# Minibinder variants against a Eubacteriales HTH LytTR-type domain-containing protein

The target is an HTH LytTR-type domain-containing protein from Eubacteriales.

Target sequence: MELDLICSENLKIMLEEILTNRKIKINENADVCLIEKGFDLKSGKIGVYFDIETINILIGYLDSISGSKEEAKNIITGRCDEDELKVLNYNEIYYFEAMGNEVFCMTKDKKYKVKEKLYELEERLEAKGFIRVSKCFVVNIVKVDRIISWFNSKLILKLIDMDEEVYVTRKYLNNFKQYLGL

Starting binder sequence: MERFIRRIKEQFSDYVEDPSMFRALMLFFGDVLQNPELSKRNRRELRRLRRRVKREHRAAMRRRQ

Computed backbone of the complex, before any changes:
């Protein structure tokens, strides 16, 4: 599949890698052009317009036309016993907790040890609704029921169908609020 | 990939000081780091760059107050 691309140089740098990862070639003679708002579309072409604020929507479109969906890989493996691995879908996971050198994945009724470090989970899953809320916790925002203000610029996160609470500490508060649009 | 990393470093202020460019770059890091074909070396360099971009973005925002 080939597409023309017209955008600012800084976005072009990023989009070239995104297109290459999806096996989409950039061809200025292609009939369909991905075009940033504010640029001129050449006569006789079909324009798919985007802007910097809607890049995530453009990426979703590219996934749909390339036959590749990131949602099909919404899994992580966790260990319950030395000889037992479980495949966990992201929608089953409430949070990840770091305890010493180990990281645990909490579901509704069990904890599973995962091989990933907390910072790896933070970066890998940020686009999937997971956000770091403290030194030791990365939480799935879809599982948060209520957010309660607490002393010293902290927040308490009440989780859906779970008695345990997760705290947003001061260092992580601004990122958390920005993520939620607060 | 090495070419992309070099160009981000060369135009670093454009990504760090503009909130919209910063957000777009964070989405890009999320997308690329999920690619299983990414080499161990490039994955490590991207993680370092992402941390640096985040750190410098916070510093840039504090200077703008």
């Amino acid at each position: 599949m080939e597409l023309d691309l017209i955008c600012s140089e800084n976005l072009k740098i990023m989009l070239e890698e995104i297109l290459t990862n999806r096996k989409i070639k950039i061809n200025e003679n292609a009939d369909v052009c991905l075009i940033e708002k504010g640029f001129d579309l050449k006569s006789g072409k079909i324009g798919v317009y985007f802007d910097i604020e809607t890049i995530n929507i453009l990426i979703g479109y590219l996934d749909s036309i390339s036959g590749s969906k990131e949602e099909a890989k919404n899994i992580i493996t966790g260990r319950c016993d030395e000889d037992e691995l479980k495949v966990l879908n992201y929608n089953e996971i409430y949070y990840f907790e770091a305890m010493g050198n180990e990281v645990f994945c909490m579901t509704k009724d069990k904890k599973y040890k995962v091989k990933e470090k907390l910072y790896e989970l933070e970066e890998r899953l940020e686009a999937k609704g997971f956000i770091r809320v403290s030194k030791c916790f990365v939480v799935n925002i879809v599982k948060v029921d209520r957010i309660i203000s607490w002393f010293n610029s902290k927040l308490i996160l009440k989780l859906i169908d779970m008695d345990e609470e997760v705290y947003v500490t001061r260092k992580y508060l601004n990122n958390f609020k920005q993520y939620l649009g607060l | 990939m090495e070419r992309f990393i070099r160009r981000i470093k060369e135009q670093f202020s454009d990504y760090v000081e503009d909130p919209s460019m910063f957000r777009a770059l964070m989405l890009f890091f999320g997308d690329v780091l999920q690619n299983p074909e990414l080499s161990k070396r490039n994955r490590r360099e991207l993680r370092r760059l992402r941390r640096r971009v985040k750190r410098e973005h916070r510093a840039a925002m504090r200077r703008r107050q």

All structures and binding effects here are computed predictions, not experimental measurements.

1. What happens when binder Arg7 changes to Lys and Leu33 to Tyr? The variant ties in silico with the parent sequence, the best design so far, which is kept. In helix 1, Lys7 still touches target Ile13 but loses the salt bridge to Glu9, while binder Arg3 gains one to target Glu16, perhaps compensating. In helix 2, Tyr33 meets target Glu123 as leucine does.

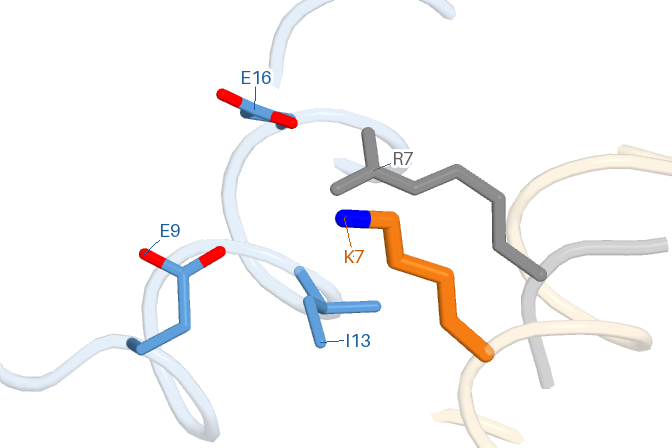
Binder Arg7 to Lys, with the old side chain in gray, the new one in orange and target Glu9, Ile13 and Glu16 in blue. In every panel, a dashed line is a polar contact in that particular model; only those that persist from model to model count as bonds in the text.

2. How does Arg23 to Gly in binder helix 2 fare? Computed performance holds level, and the parent sequence stays. Glycine gives up the salt bridge to target Glu53 and forms no stable contact instead, suggesting that this charge pair is dispensable.

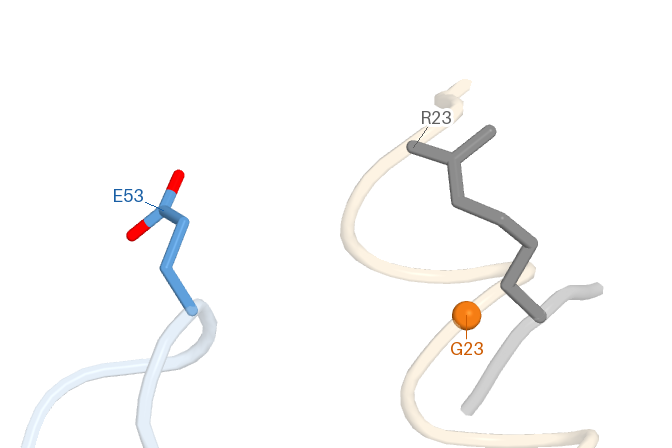
Binder Arg23 to Gly beside target Glu53.

3. What is the effect of Arg50 to Lys in binder helix 3? It makes little difference in silico and is not kept. Lysine preserves the positive charge and the salt bridge to target Glu126. Arginine's additional packing against target Glu123 is lost, apparently at little cost.

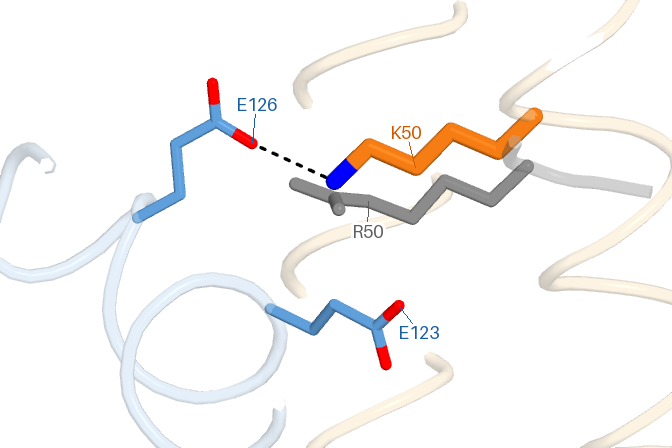
Binder Arg50 to Lys with target Glu123 and Glu126.

4. What follows from Asn35 to Val, in the loop after binder helix 2? The variant underperforms in silico and is dropped. Asn35 hydrogen-bonds to target Asn21, which a valine side chain cannot do, and a branched residue may also suit the loop poorly. Both explanations are tentative, since the variant cannot be placed reliably on the target.

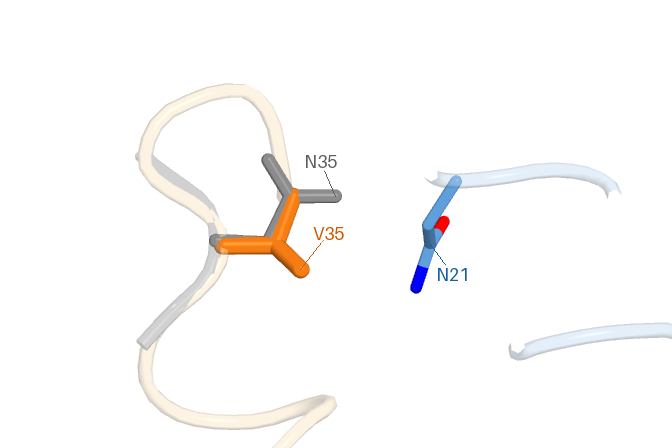
Binder Asn35 to Val near target Asn21, with the variant overlaid on the earlier design's pose.

5. How does the binder respond to Gln11 to Arg with Leu27 to Ile? It outperforms by a wide margin in silico, becoming the parent sequence. In helix 1, Gln11 only grazes target Asn10 and Ile13, whereas the longer, positive Arg11 lies against acidic Glu9 and hydrogen-bonds to Asn10. In helix 2, position 27 shifts from target Asn56 to Ile55, a more natural hydrophobic partner. Either mutation or both could account for the gain.

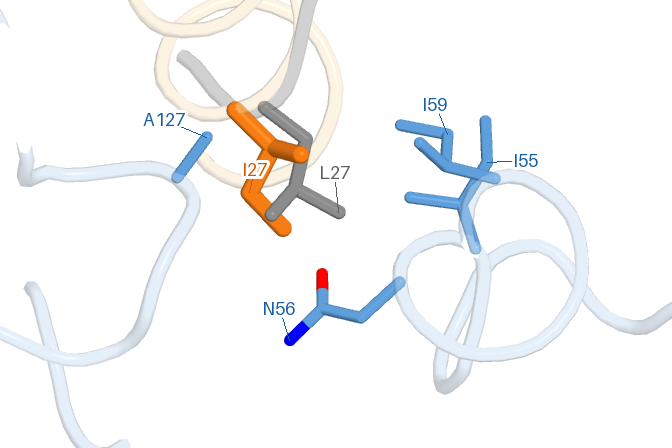
Binder Leu27 to Ile among target Ile55, Asn56, Ile59 and Ala127.

6. What does Ala24 to Ile in binder helix 2 do? It underperforms the parent sequence in silico, so alanine stays. Ala24 rests on target Ile52, and isoleucine also reaches Leu11 and Met14. Nearby, binder Ser20 loses its hydrogen bond to target Glu53, binder Met21 leaves target Ile52, and binder Phe28 trades target Glu17 for Leu15, Ile55 and Ile59. The added bulk may change how the helix sits.

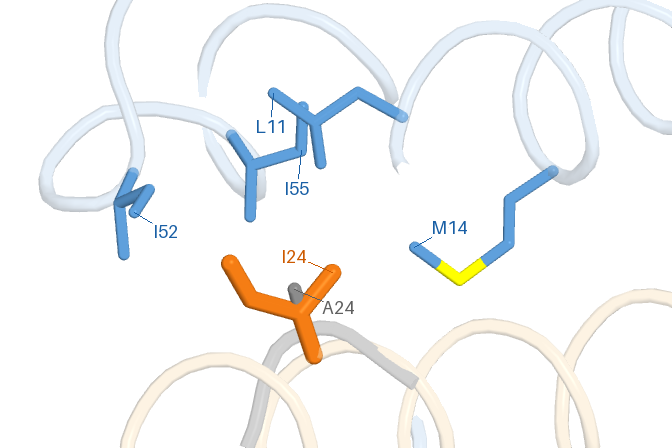
Binder Ala24 to Ile with target Leu11, Met14, Ile52 and Ile55.

7. Where does Phe28 to Arg, a turn further along binder helix 2, rank? This variant underperforms severely in silico and is discarded. Phe28 lies against target Met14, Glu17 and Ile18, while the arginine variant has no dependable modelled placement. A charged group is probably hard to accommodate on this largely hydrophobic patch.

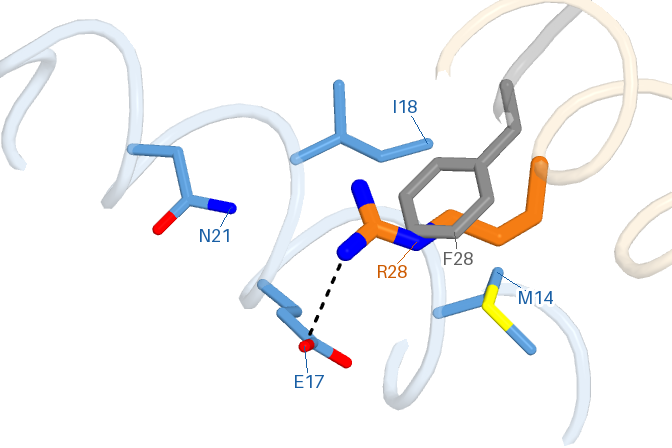
Binder Phe28 to Arg with target Met14, Glu17, Ile18 and Asn21.

8. What comes of pairing Ser20 to Asn with Asp31 to Asn in binder helix 2? In silico the pair underperforms, and neither is kept. Asn20 still touches target Ile52 but lacks serine's hydrogen bond to Glu53. Neutral Asn31 touches target Ile59 and reduces the salt bridge with Arg22 to a hydrogen bond. Binder Ala24 and Arg50 also lose contacts with target Ile52 and Glu126, respectively. Poorer polar pairing at either mutated site could be responsible.

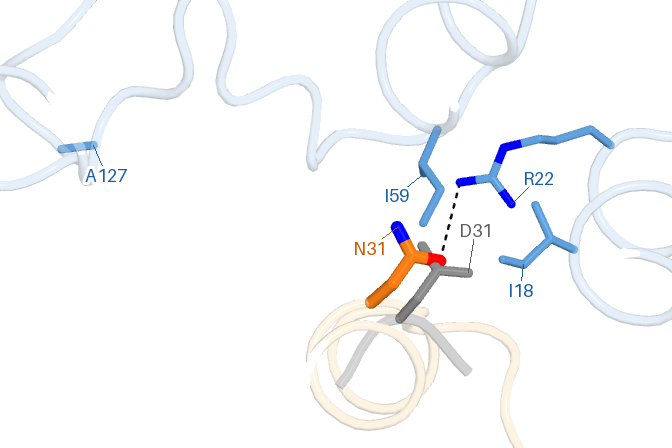
Binder Asp31 to Asn near target Ile18, Arg22, Ile59 and Ala127.

9. How do Phe22 to Tyr and Val32 to Phe in binder helix 2 compare with the parent sequence? They roughly match it in silico and are not adopted. Either ring at 22 only brushes target Gln178. Val32 hardly reaches target Asn21, while Phe32 settles on Glu17 and Ile18. Binder Phe28 meanwhile leaves target Glu17 and adds Leu15 and Ile55, so packing may simply be redistributed.

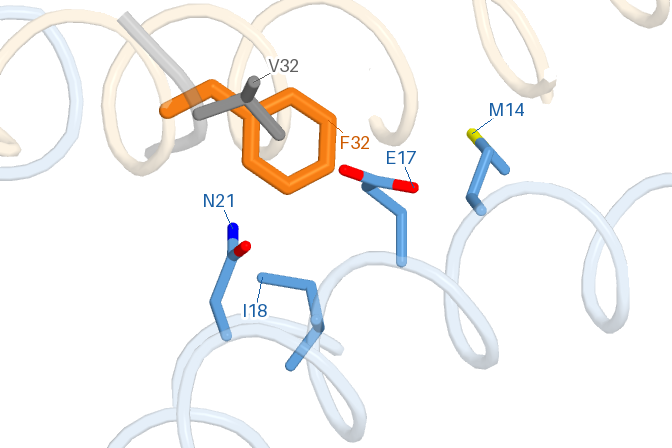
Binder Val32 to Phe with target Met14, Glu17, Ile18 and Asn21.

10. What happens with binder Phe28 to Val? The variant outperforms in silico and takes over as the parent sequence. Valine keeps the hydrophobic contacts with target Met14 and Ile18, while target Glu17 passes to binder Val32. Binder Ala24 and Asp31 now reach target Ile55 and Ile59, respectively. A compact nonpolar side chain plausibly lets helix 2 settle more closely.

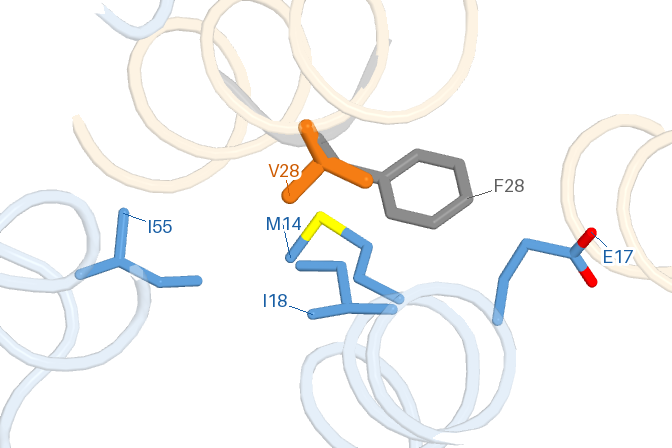
Binder Phe28 to Val among target Met14, Glu17, Ile18 and Ile55.

11. What is the result of binder Asp14 to Glu plus Ala24 to Ser? Together they underperform in silico, leaving the parent sequence unchanged. In helix 1, Glu14 retains aspartate's hydrogen bond and packing with target Asn10. Ser24 stays on target Ile52 and hydrogen-bonds to its backbone, but loses Ile55. Binder Ile27 also leaves target Ile55, and binder Phe4 leaves target Met14. A hydroxyl may disturb this nonpolar region, though its effect is not isolated.

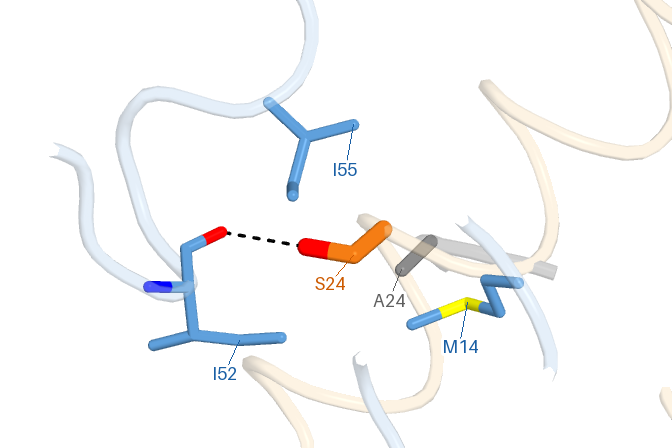
Binder Ala24 to Ser beside target Met14, Ile52 and Ile55.

12. How does Met61 to Gln, late in binder helix 3, perform? It draws level in silico and is not carried forward. Both side chains scarcely meet target Gln178, which may explain the indifference. Binder Ile27 and Asp31 lose packing with target Ala127 and Ile59, respectively, without evident penalty.

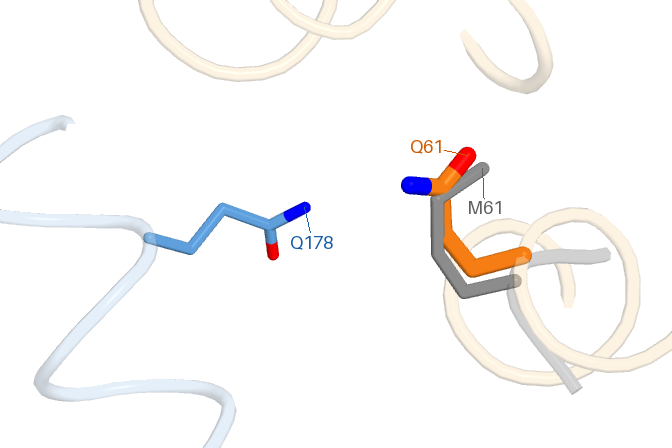
Binder Met61 to Gln near target Gln178.

13. What about Arg47 to Lys in binder helix 3? The computed ranking is essentially unchanged, and arginine stays. Lysine keeps both the packing and the salt bridge with target Glu123, so either positive side chain seems adequate, even as binder Leu33 loses touch with that glutamate.

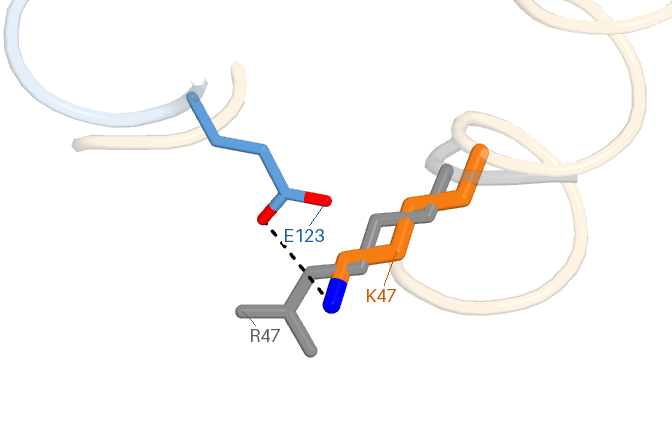
Binder Arg47 to Lys beside target Glu123.

14. How does a binder with Arg7 to Glu and Arg47 to His fare? It underperforms in silico and is set aside. Glu7 still touches target Ile13 but forfeits salt bridges to Glu9 and Glu16, and binder Arg11 loses its hydrogen bond to target Asn10. His47 stays against target Glu123 with a hydrogen bond, while binder Arg43 takes over the salt bridge. Charge repulsion at position 7 is a plausible cause, although the two mutations cannot be separated.

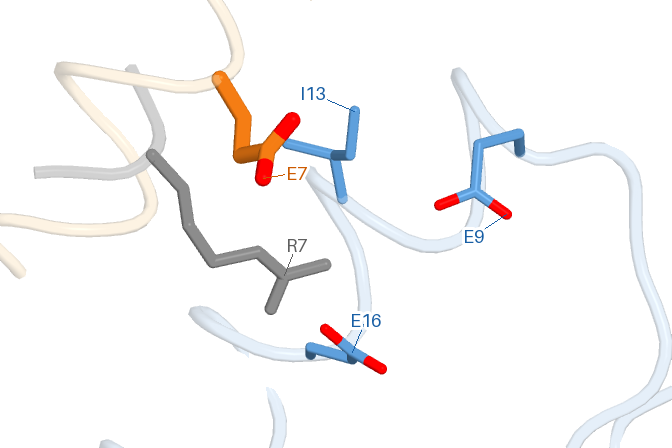
Binder Arg7 to Glu with target Glu9, Ile13 and Glu16.

15. What do Met21 to Leu and Val32 to Leu in binder helix 2 bring? The variant outperforms in silico, and both mutations enter the parent sequence. Their partners are unchanged: target Asn10 and Ile52 for position 21, and target Glu17 for 32. The binder gains hydrogen bonds from its Met1 backbone to target Glu17 and from its Tyr15 to target Asn10, while its Asp31, Gln34 and Asn35 lose contacts. Leucine may fit better at either site, but the contacts do not clearly explain the gain.

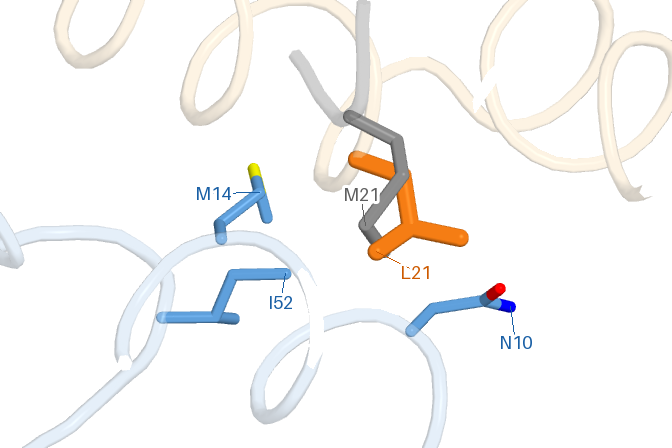
Binder Met21 to Leu with target Asn10, Met14 and Ile52.

16. Where do binder Leu32 to Phe and Asn35 to Asp leave the design? It is on a par in silico with the parent sequence, which is retained. Phe32 keeps target Glu17 and adds Ile18, with no net benefit for the pair. Asn35 by now only skims target Asn21, and Asp35 is similarly marginal against target Lys73, suggesting that the loop accepts either small polar residue.

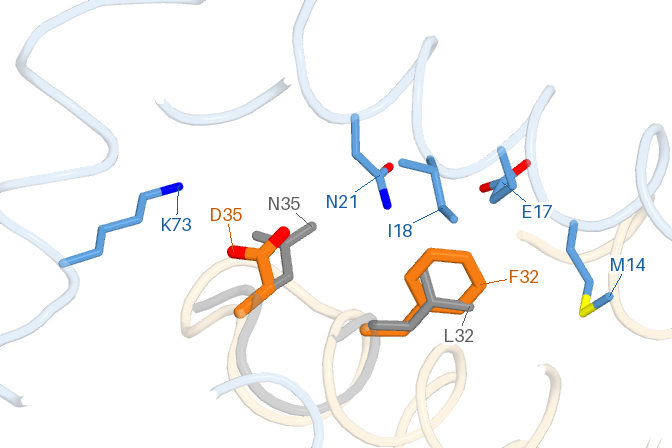
Binder Leu32 to Phe and Asn35 to Asp near target Glu17, Ile18, Asn21 and Lys73, with the old binder overlaid on the new pose.

17. What follows from binder Ala24 to Phe with Val28 to Met? In silico the variant underperforms heavily and is rejected. Met28 keeps valine's partners, target Met14 and Ile18. Phe24 retains target Met14 and Ile55 and adds Leu11 and Leu15, but loses Ile52. Binder Ser20 and Leu21 lose target Glu53 and Ile52, respectively, and the binder Met1 backbone loses its bond to target Glu17. The resemblance to Ala24 to Ile suggests crowding at 24, though Met28 may contribute.

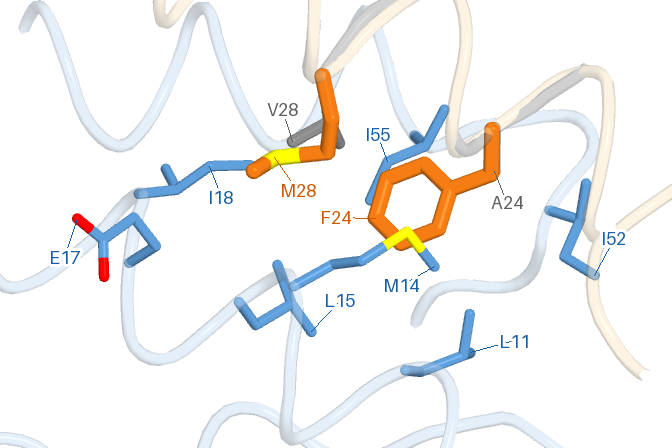
Binder Ala24 to Phe and Val28 to Met near target Leu11, Met14, Leu15, Ile18, Ile52 and Ile55, with the old binder overlaid on the new pose.

The best design overall is variant 15, which far outperforms the start in silico and has a confidently predicted interface. It carries Gln11 to Arg, Met21 to Leu, Leu27 to Ile, Phe28 to Val and Val32 to Leu.

Final binder sequence: MERFIRRIKERFSDYVEDPSLFRALMIVFGDLLQNPELSKRNRRELRRLRRRVKREHRAAMRRRQ

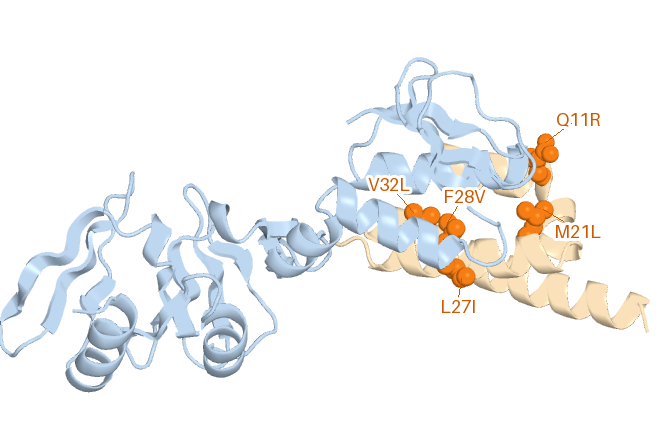
The whole final complex, with the target in pale blue, the binder in pale orange and side chains that differ from the start as orange spheres.

The predictions favor an aliphatic face on binder helix 2, with Leu21, Ala24, Leu25, Ile27 and Val28 covering target Met14, Ile18, Ile52 and Ile55. At its edges, binder Leu32 rests on target Glu17, while binder Ser20 and Asp31 make polar pairs with target Glu53 and Arg22. On helix 1, the favored binder offers positive side chains at 3, 7 and 11 near target Glu9 and Glu16, hydrophobic ones at 4 and 8 against target Ile13, and hydrogen-bonding groups at 11, 14 and 15 around target Asn10. Binder position 23 appears tolerant, as does helix 3 toward mild substitutions. The predictions argue against bulk at binder position 24, arginine at 28 and valine at 35. Less certainly, because the mutations come in pairs, they also disfavor serine at 24, a negative charge at 7 and asparagines at 20 and 31.